# Reading a Nanobody Interface on the Toxin RelE

The target is the addiction module toxin RelE from Bdellovibrionales, and the binder is a nanobody. Residues are numbered sequentially along each chain shown.

Target sequence: MRRIFIYSPLILKRLAEFAEPEDKARQIENELLNNPESGDVVPATGGVRKFRLPDEGRGKGKRGGIRVFFLDLPHVEKIHLLYLLRKGESTDLAADEKKLLRDLVLILKRESKP

Starting nanobody: EVQLVESGGGLVQAGGSLRLSCAASGFTISSYNSYWYRQAPGKEREWVAAIFTWGELSYADSVKGRFTISRDNSKNTVYLQMNSLKPEDTAVYYCNVFNVDPRRGPTSYWGQGTQVTVSS

Predicted structure:
Amino acid sequence: MRRIFIYSPLILKRLAEFAEPEDKARQIENELLNNPESGDVVPATGGVRKFRLPDEGRGKGKRGGIRVFFLDLPHVEKIHLLYLLRKGESTDLAADEKKLLRDLVLILKRESKP
Amino acid sequence: EVQLVESGGGLVQAGGSLRLSCAASGFTISSYNSYWYRQAPGKEREWVAAIFTWGELSYADSVKGRFTISRDNSKNTVYLQMNSLKPEDTAVYYCNVFNVDPRRGPTSYWGQGTQVTVSS
Repeated sequence: MRRIFIYSPLILKRLAEFAEPEDKARQIENELLNNPESGDVVPATGGVRKFRLPDEGRGKGKRGGIRVFFLDLPHVEKIHLLYLLRKGESTDLAADEKKLLRDLVLILKRESKP
Repeated sequence: EVQLVESGGGLVQAGGSLRLSCAASGFTISSYNSYWYRQAPGKEREWVAAIFTWGELSYADSVKGRFTISRDNSKNTVYLQMNSLKPEDTAVYYCNVFNVDPRRGPTSYWGQGTQVTVSS
């Protein structure tokens, strides 16, 4: 599968907080290239999905891992990486965060029309 | 060849100031998000400050109000001005740049680090 990954300013800021932001970004990209339909749909966002990235790759990863929020637009071969929540933060987005993502999704879908 | 070289570290008394420099060669530093990290002995490396390609600045809570990140594009250099230094700021400070190349994916470069020691 081929996709171009587009990183939002929000996820770039969150990635900066990791000790190895390039490694984390590469890990996210590899997971989505292997299974772009992994994870759950986030209701009321117009198509955002979330998946859990293993934090350390040993048997605790998925439960305490990072939540990555993304929009897959297969017709233009793009995956938009929108946001992430770190270990120990909320397990889901707040209502105002969902509204921001929904507004962003509307813009991204409009810009991806021929 | 791509290089980031940190300088400006040293020994300073608590309450003092230091200015770290991170000079880039082999690429244009303003095309990358630029970061400072630090690692104290026996601890994990932690993020300190960022300057993004769009100009936004961001800081870890532990350094807000004391540290300032900046970039001079004409010198291809990122700086960290550290004021009101505390012994807890003692660490090796690393410069890092990161961006996502559409063809290569995530791309990052690291400096070798510069030691900052703050005596009480």

All structures and all judgments about binding below were computed; nothing was measured.

## The middle and end of CDR3

Round 1 changed Val100 to Arg and Thr107 to Tyr, both in the binder's CDR3 loop. Computed binding stayed about level with the starting design, which remained the running best. Val100 had rested on the target's Tyr7, in a strand. Arg100 reached Phe5, Tyr7 and Glu29 and formed a salt bridge with Glu29, while Tyr107, like Thr107, made only slight contact, at Glu22 and now Arg26. Nearby, Phe98 exchanged Pro21 for Leu12, Pro106 let go of Glu22, and Ser108 gained a hydrogen bond to Glu22. The new charge pairing was probably offset by the contacts lost around it.

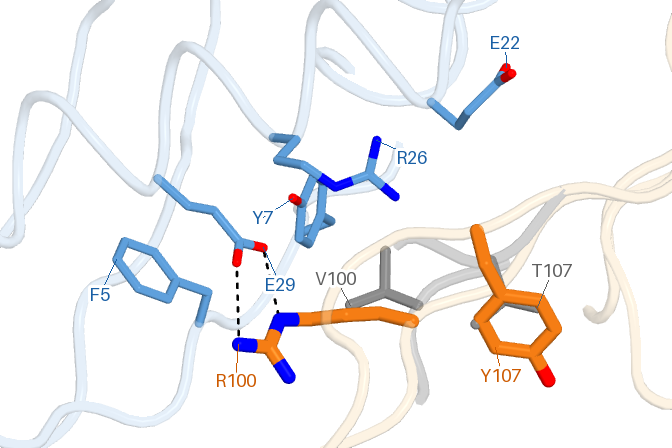
Val100 to Arg and Thr107 to Tyr, with the old side chains in gray, the new ones in orange, and target residues Phe5, Tyr7, Glu22, Arg26 and Glu29 in blue. In every panel, a dashed line is a polar contact in that particular model; a bond that most other predictions lack is treated as absent in the text.

Round 2 went back to the starting design and changed Phe98, also in CDR3, to Trp. Again there was no real shift in computed binding, and the starting design stayed in place. Phe98 had sat against Pro21, Glu22 and Ala25 on the target. Trp98 kept Pro21 and Ala25, gave up Glu22, and spread onto Tyr7, Leu12 and Leu15. Both side chains are large and aromatic, which may be why one could stand in for the other.

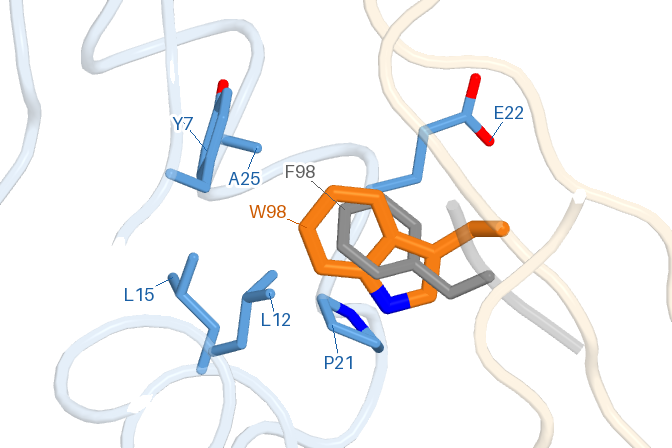
Phe98 to Trp beside target residues Tyr7, Leu12, Leu15, Pro21, Glu22 and Ala25.

## CDR1 at Ala16, CDR2 at Lys13, and the end of CDR3

Round 3 changed Tyr35 in CDR1 to Leu and Pro106 in CDR3 to His. Together they were predicted to strengthen binding, a plain gain, and the design carrying both became the running best. Position 35 touched the target's Ala16 before and after. Position 106 changed more: Pro106 had lain against Glu22, Ala25, Arg26 and Glu29, whereas His106 made hydrogen bonds to Tyr7 and Glu29, and its backbone made another to Arg26. It also touched Tyr7 while leaving Ala25. Elsewhere, Phe52 gained Ala16, Pro102 gained Ile4, and Phe98 lost Glu22. The polar ring of His probably suited this mixed, partly charged surface better than Pro, but the two changes were not separated.

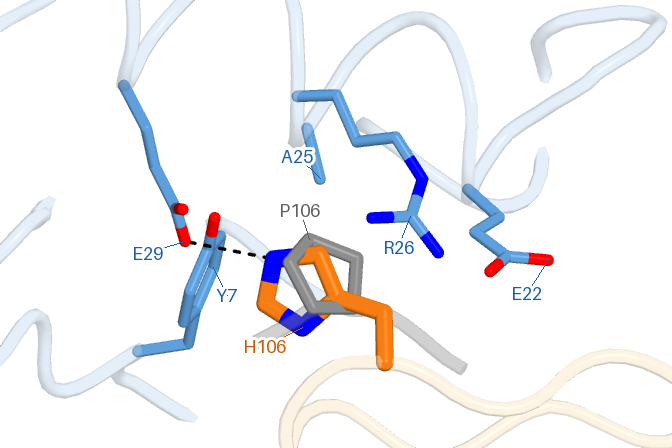
Pro106 to His beside target residues Tyr7, Glu22, Ala25, Arg26 and Glu29.

Round 4 changed Leu35 to Ile and Glu56, in CDR2, to Lys. Computed binding went down sharply, and neither change was kept. In the running best, Leu35 touched Ala16, and Glu56 both lay against Lys13 and formed a salt bridge with it. For the altered pair, the model settled on no placement reliable enough to read contacts from. Lys56 would set a positive charge facing the positive Lys13, a likely source of trouble, though the change at Leu35 came with it and may have contributed.

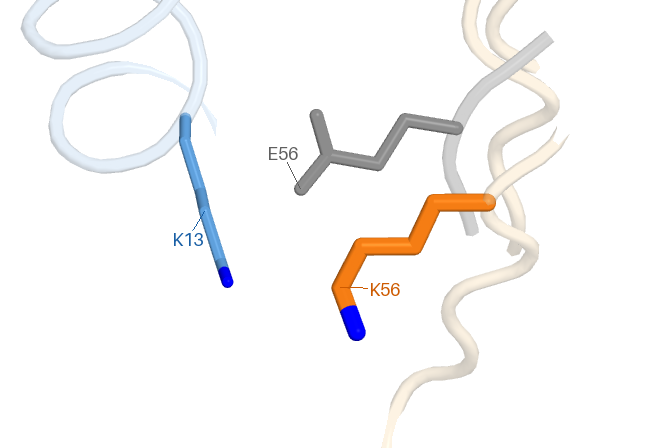
Glu56 to Lys beside target residue Lys13.

Round 5 changed Ser108, near the end of CDR3, to Arg. This single change was predicted to weaken binding severely, so Ser108 stayed. Ser108 had touched Glu22, and its backbone had made a hydrogen bond to the same residue. Arg108 touched Pro21 as well as Glu22 and formed a salt bridge with Glu22, but the backbone hydrogen bond was gone. On contacts alone the exchange looks reasonable, so they do not account for so large a fall; the much greater bulk of Arg may be part of it.

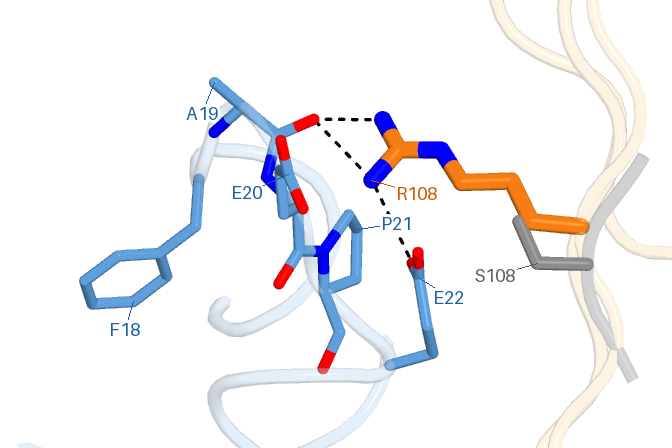
Ser108 to Arg beside target residues Phe18, Ala19, Glu20, Pro21 and Glu22.

Round 6 changed Leu35 to Phe and Phe98 to Ile, one in CDR1 and one in CDR3. Computed binding dropped a long way, and the running best was unchanged. Leu35 had been against Ala16, and Phe98 against Leu12 and Pro21. The new side chains had no trustworthy position in the model, so their contacts are unknown. Ile98 is greasy but has no aromatic ring, which could matter at a site where Trp had held level; still, the blame cannot be divided between the two changes.

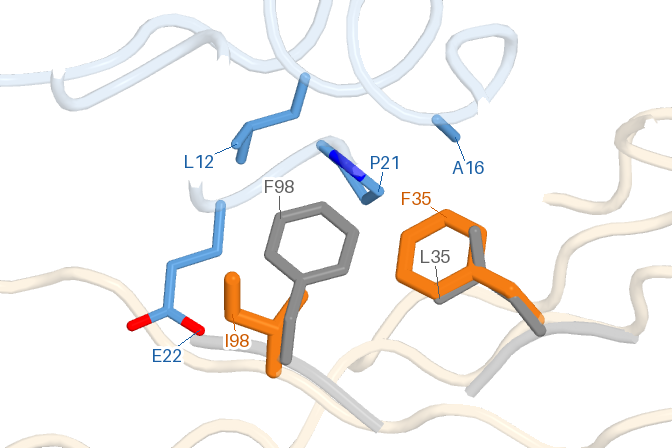
Leu35 to Phe and Phe98 to Ile, laid onto the earlier design's pose, beside target residues Leu12, Ala16, Pro21 and Glu22.

Round 7 changed His106 to Arg. Computed binding went up, again plainly, and the design with Leu35 and Arg106 became the running best. His106 had made hydrogen bonds to Tyr7 and Glu29, along with the one from its backbone to Arg26. Arg106 gave those up for salt bridges with Glu22 and Glu29, and it lay against Glu22, Ala25, Arg26 and Glu29. Phe98 regained Glu22, while the backbone hydrogen bond from Ser108 to Glu22 disappeared. This was the only change made, so the gain belongs to it, and the likely reason is a positive side chain meeting two negative ones.

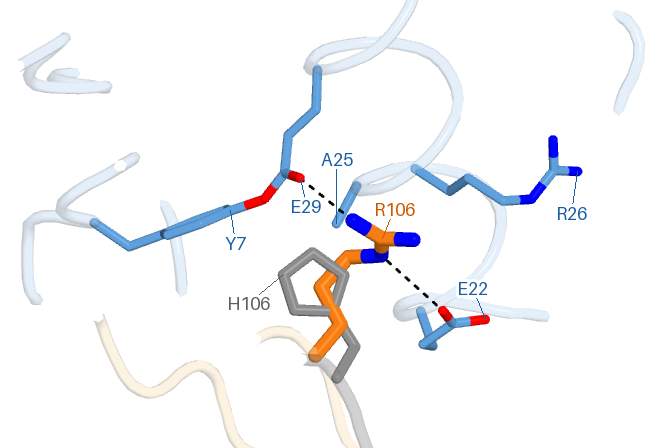
His106 to Arg beside target residues Tyr7, Glu22, Ala25, Arg26 and Glu29.

## CDR2 at Lys13 and the middle of CDR3

Round 8 changed Glu56 to Arg and Val100 to Ile. The pair was predicted to weaken binding by a large margin and was dropped. Glu56 still held its salt bridge with Lys13, and Val100 still rested on Tyr7. No dependable pose came out for the replacements. As with Lys earlier, Arg56 would bring positive charge up to Lys13, and repulsion is a fair guess, but Ile100 was present too.

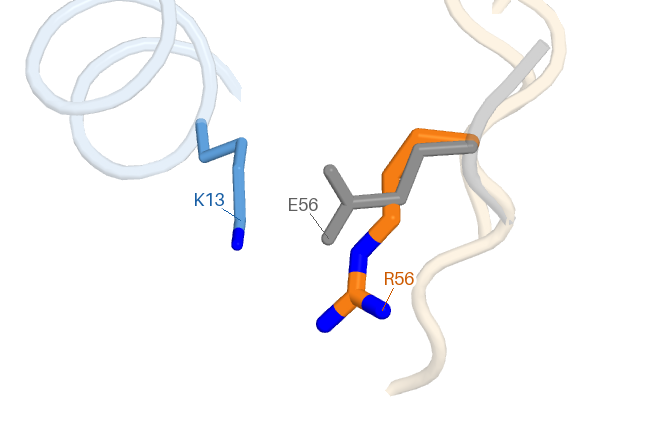
Glu56 to Arg, laid onto the earlier design's pose, beside target residue Lys13.

Round 9 changed Asn96 to Asp and, once more, Val100 to Ile, both in CDR3. A steep fall in computed binding followed, leaving the running best as it was. Asn96 had only grazed Pro21, and Val100 had sat on Tyr7; the model gave no firm placement for either new residue. Nothing in the contacts explains the result. Ile is only slightly larger than Val and just as greasy, and Asp96 adds a negative charge whose effect was not tested alone.

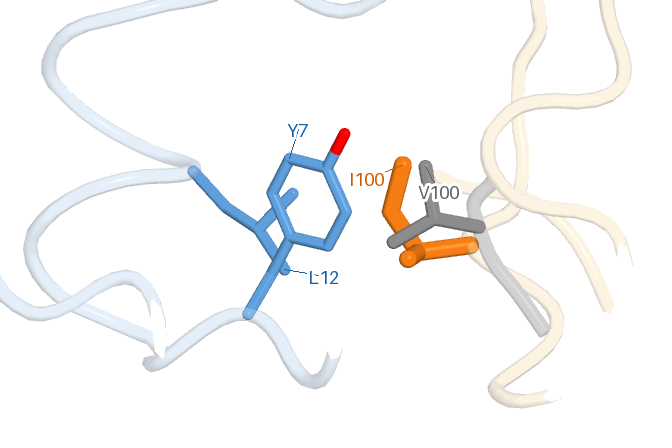
Val100 to Ile, laid onto the earlier design's pose, beside target residues Tyr7 and Leu12.

Round 10 changed Phe52 to Asp and Glu56 to Ala, both in CDR2. Computed binding went down heavily, so both original residues stayed. Phe52 had covered Lys13 and Ala16, and Glu56 had paired with Lys13. The altered loop could not be placed with confidence. The pair removes both an aromatic surface and a negative charge from the neighborhood of Lys13, and either loss could plausibly hurt.

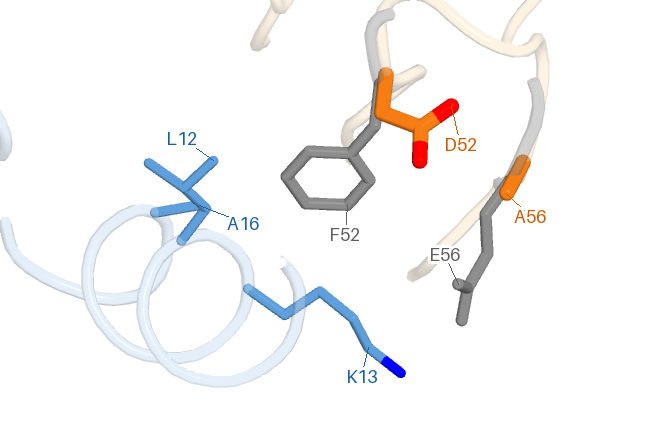
Phe52 to Asp and Glu56 to Ala, laid onto the earlier design's pose, beside target residues Leu12, Lys13 and Ala16.

Round 11 changed Phe52 alone, to Arg. It was predicted to weaken binding greatly, and Phe52 was retained. The ring had been lying over Lys13 and Ala16, and the model offered no clear position for Arg52. A charged chain is a poor substitute for a greasy ring against Ala16, and its positive charge would probably be unwelcome near Lys13.

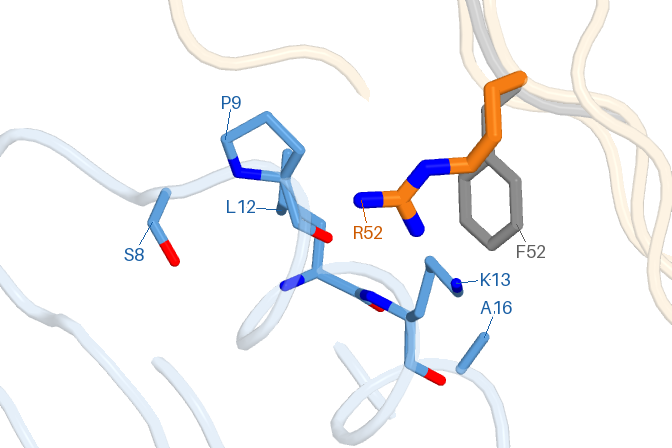
Phe52 to Arg, laid onto the earlier design's pose, beside target residues Ser8, Pro9, Leu12, Lys13 and Ala16.

## CDR1 near Leu12 and CDR3 near Glu22

Round 12 changed Asn33, in CDR1, to Gly and Phe98 to Tyr. Computed binding fell far below the running best, which did not change. Asn33 had brushed Leu12, and Gly33 had no lasting contact. Tyr98 kept Pro21, lost Glu22, and used its side chain for a hydrogen bond to the backbone of Leu12. Val100 gained Ala25 and Ser108 gained a hydrogen bond to Glu22, but Arg106 lost its salt bridge with Glu22 and its contact with Ala25, and no longer lay against Glu29. That weaker hold by Arg106 is a plausible cause, though which change brought it about is unclear.

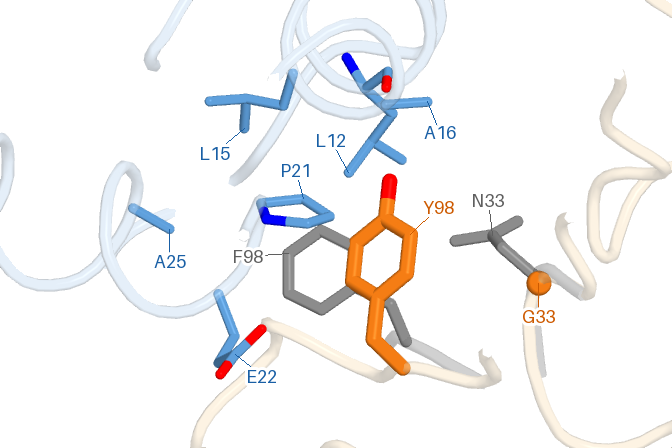
Asn33 to Gly and Phe98 to Tyr beside target residues Leu12, Leu15, Ala16, Pro21, Glu22 and Ala25.

Round 13 changed Asn33 to Trp and Val100 to Leu. The outcome was a large drop in computed binding, and neither change went forward. Asn33 made only slight contact with Leu12, and Val100 rested on Tyr7. The new side chains were not placed reliably. Trp is far bulkier than Asn and may have crowded the site, but this round cannot separate that from the change at Val100.

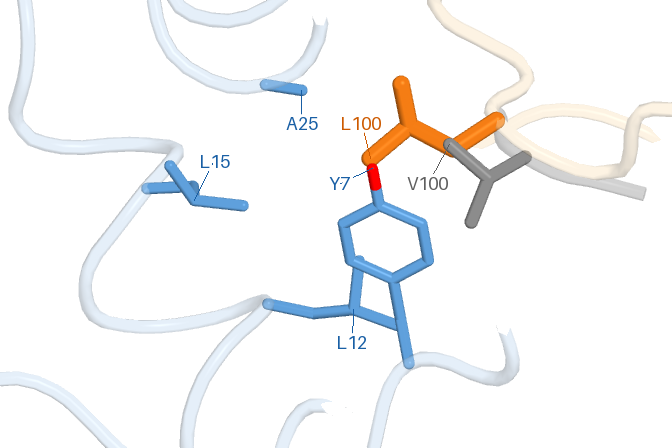
Val100 to Leu beside target residues Tyr7, Leu12, Leu15 and Ala25.

Round 14 changed Ser31, in CDR1, to Thr. Computed binding hardly moved, and the running best kept Ser31. Neither side chain had a steady contact with the target. The two are similar in size and polarity, so a small exchange away from the contact surface would be expected to matter little.

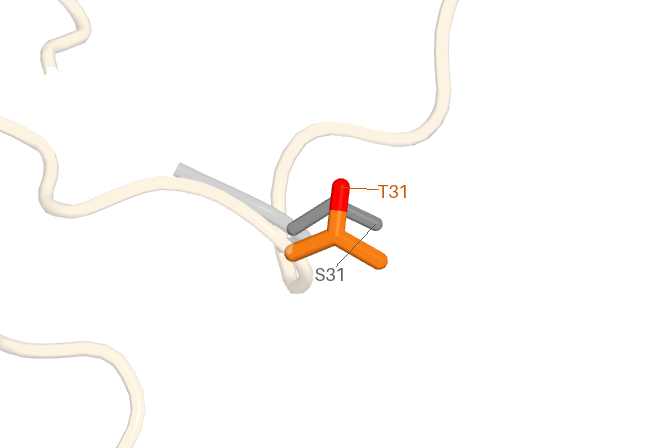
Ser31 to Thr, with no target residue close enough to be drawn.

Round 15 changed Asn33 to Leu and Ser108 to Lys. Together they were predicted to weaken binding, plainly but not drastically, and were set aside. Leu33 settled against Leu12, where Asn33 had only skimmed it. Lys108 stayed on Glu22 and added salt bridges with Glu20 and Asp23. Arg106 gained a hydrogen bond to Tyr7 but lost its contacts with Ala25, Arg26 and Glu29. The gains at the two changed positions may have come at the expense of Arg106.

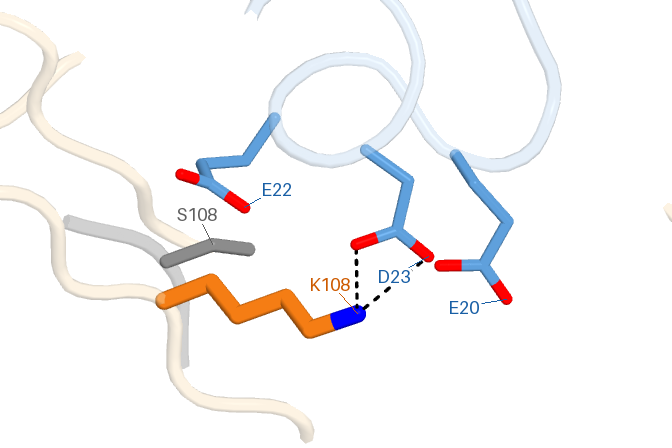
Ser108 to Lys beside target residues Glu20, Glu22 and Asp23.

Round 16 changed Ser108 to Gly, by itself. Computed binding went down, a clear loss though not a collapse, and Ser108 remained. Its side chain had touched Glu22. Gly108 made a hydrogen bond to Glu22 through its backbone, but the side-chain contact was gone and Phe98 also came away from Glu22. Gly has no side chain to offer, which probably accounts for some of the loss.

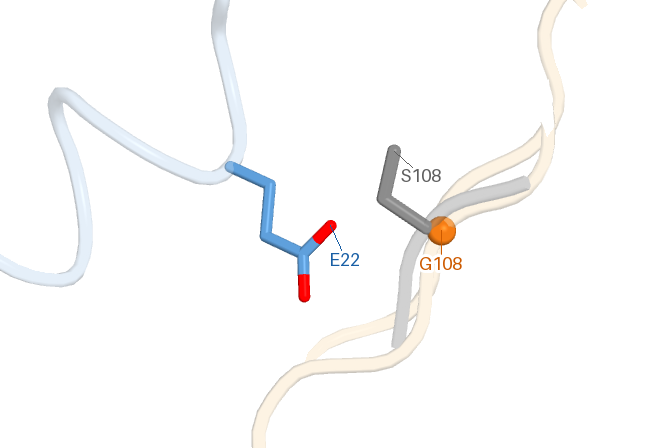
Ser108 to Gly beside target residue Glu22.

Round 17 changed Asn33 to Trp, this time alone. It was predicted to weaken binding strongly, so Asn33 stayed. The light touch on Leu12 was replaced by a side chain the model could not place with any certainty. Since Val100 was untouched here, Trp33 is damaging in the predictions without help from a second change, probably because of its bulk.

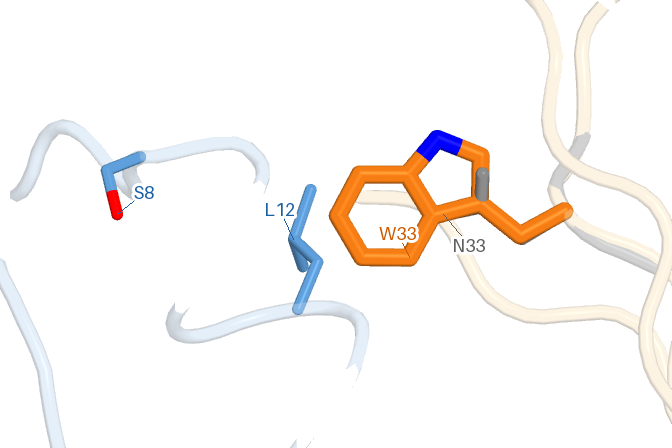
Asn33 to Trp, laid onto the earlier design's pose, beside target residues Ser8 and Leu12.

## CDR2 at Ala16 and CDR3 at Glu29

Round 18 changed Phe52 to Trp and Arg106 to Ser. Computed binding went down plainly, and the running best held. Trp52 covered Leu12 and Lys13 but left Ala16. Ser106 barely reached the residues Arg106 had held, and both salt bridges, to Glu22 and Glu29, were gone. Ser108 and Trp110 gained hydrogen bonds to Glu22, while Leu35 lost Ala16, Tyr37 lost Ala19, and Trp54 lost Lys13. Ser is short and uncharged, so losing the salt bridges is a likely part of the cause, but the share due to Trp52 is unknown.

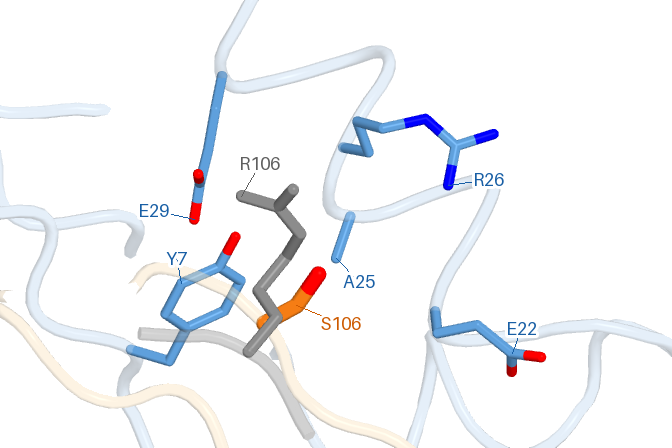
Arg106 to Ser beside target residues Tyr7, Glu22, Ala25, Arg26 and Glu29.

Round 19 changed Phe52 to Asp without a companion. A severe drop in computed binding resulted, and Phe52 was kept. Its contacts with Lys13 and Ala16 had no readable replacement, as the pose was again uncertain. Asp could in principle attract Lys13, so the fall suggests that the greasy ring matters more here than a favorable charge.

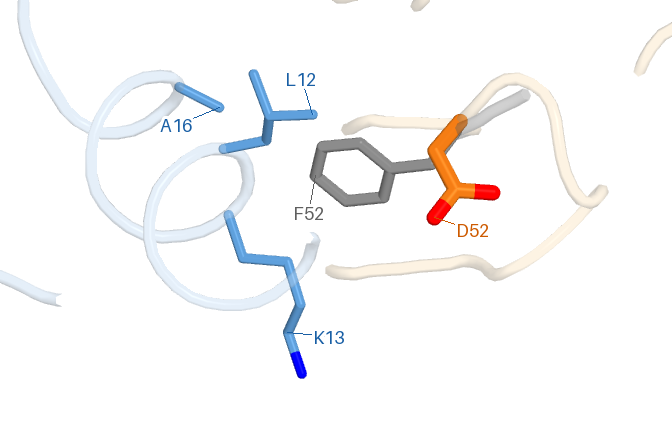
Phe52 to Asp, laid onto the earlier design's pose, beside target residues Leu12, Lys13 and Ala16.

## The final design

The overall best was the design from round 7, which differs from the start by Tyr35 to Leu and Pro106 to Arg. Its computed binding was far better than the starting design's, and the predicted interface carries moderate confidence.

Final nanobody: EVQLVESGGGLVQAGGSLRLSCAASGFTISSYNSLWYRQAPGKEREWVAAIFTWGELSYADSVKGRFTISRDNSKNTVYLQMNSLKPEDTAVYYCNVFNVDPRRGRTSYWGQGTQVTVSS

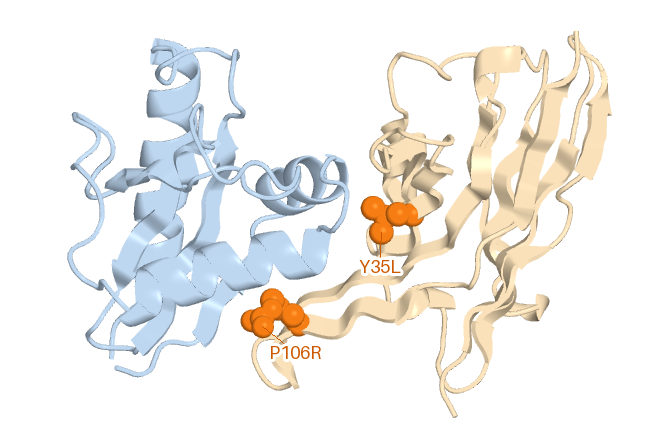
The whole final complex, with the target in pale blue, the binder in pale orange, and the changed side chains, Leu35 and Arg106, as orange spheres.

## What this target wants from a binder

The predictions favor a positive, long side chain at position 106, where the target presents Glu22 and Glu29. Arg did better than His there in a direct comparison; Ser did worse, though alongside another change.

At position 52, over Lys13 and Ala16, they favor an aromatic ring. Arg and Asp each failed badly alone, so charge of either sign is best avoided. Trp was tried only in a losing pair and remains open.

Position 56 faces Lys13, and a negative Glu suits it on simple charge grounds. Lys, Arg and Ala all appeared in designs with much weaker predicted binding, but never alone, so this lesson is probable rather than settled.

Position 98 seems to want a large aromatic side chain against Pro21 and its neighbors. Phe and Trp were about equal, while Tyr and Ile appeared only in losing pairs. Position 108, beside Glu22, favors the small, polar Ser: Gly was worse and Arg much worse, even with a salt bridge. Lys lost as part of a pair.

Position 33 should not carry Trp; the evidence on Gly and Leu is mixed with other changes. At position 100, Val is the safe choice on Tyr7, since Ile and Leu were never tested alone and Arg held level only with Tyr107 beside it. Leu35 belongs to the best design, but its own contribution was never isolated.

Tyr37, Trp47 and Trp54 also line the final interface, through Tyr37's hydrogen bonds to the backbone of Ala16 and Phe18 and the two Trp side chains' broad contacts along the helix that holds Lys13. None of them was varied, so keeping them is prudent rather than proven. Overall, the predictions favor aromatic cover around Lys13 and Pro21, opposite charges at Lys13 and at the Glu22 and Glu29 pair, and caution about adding charge or bulk elsewhere, even when it brings a new contact.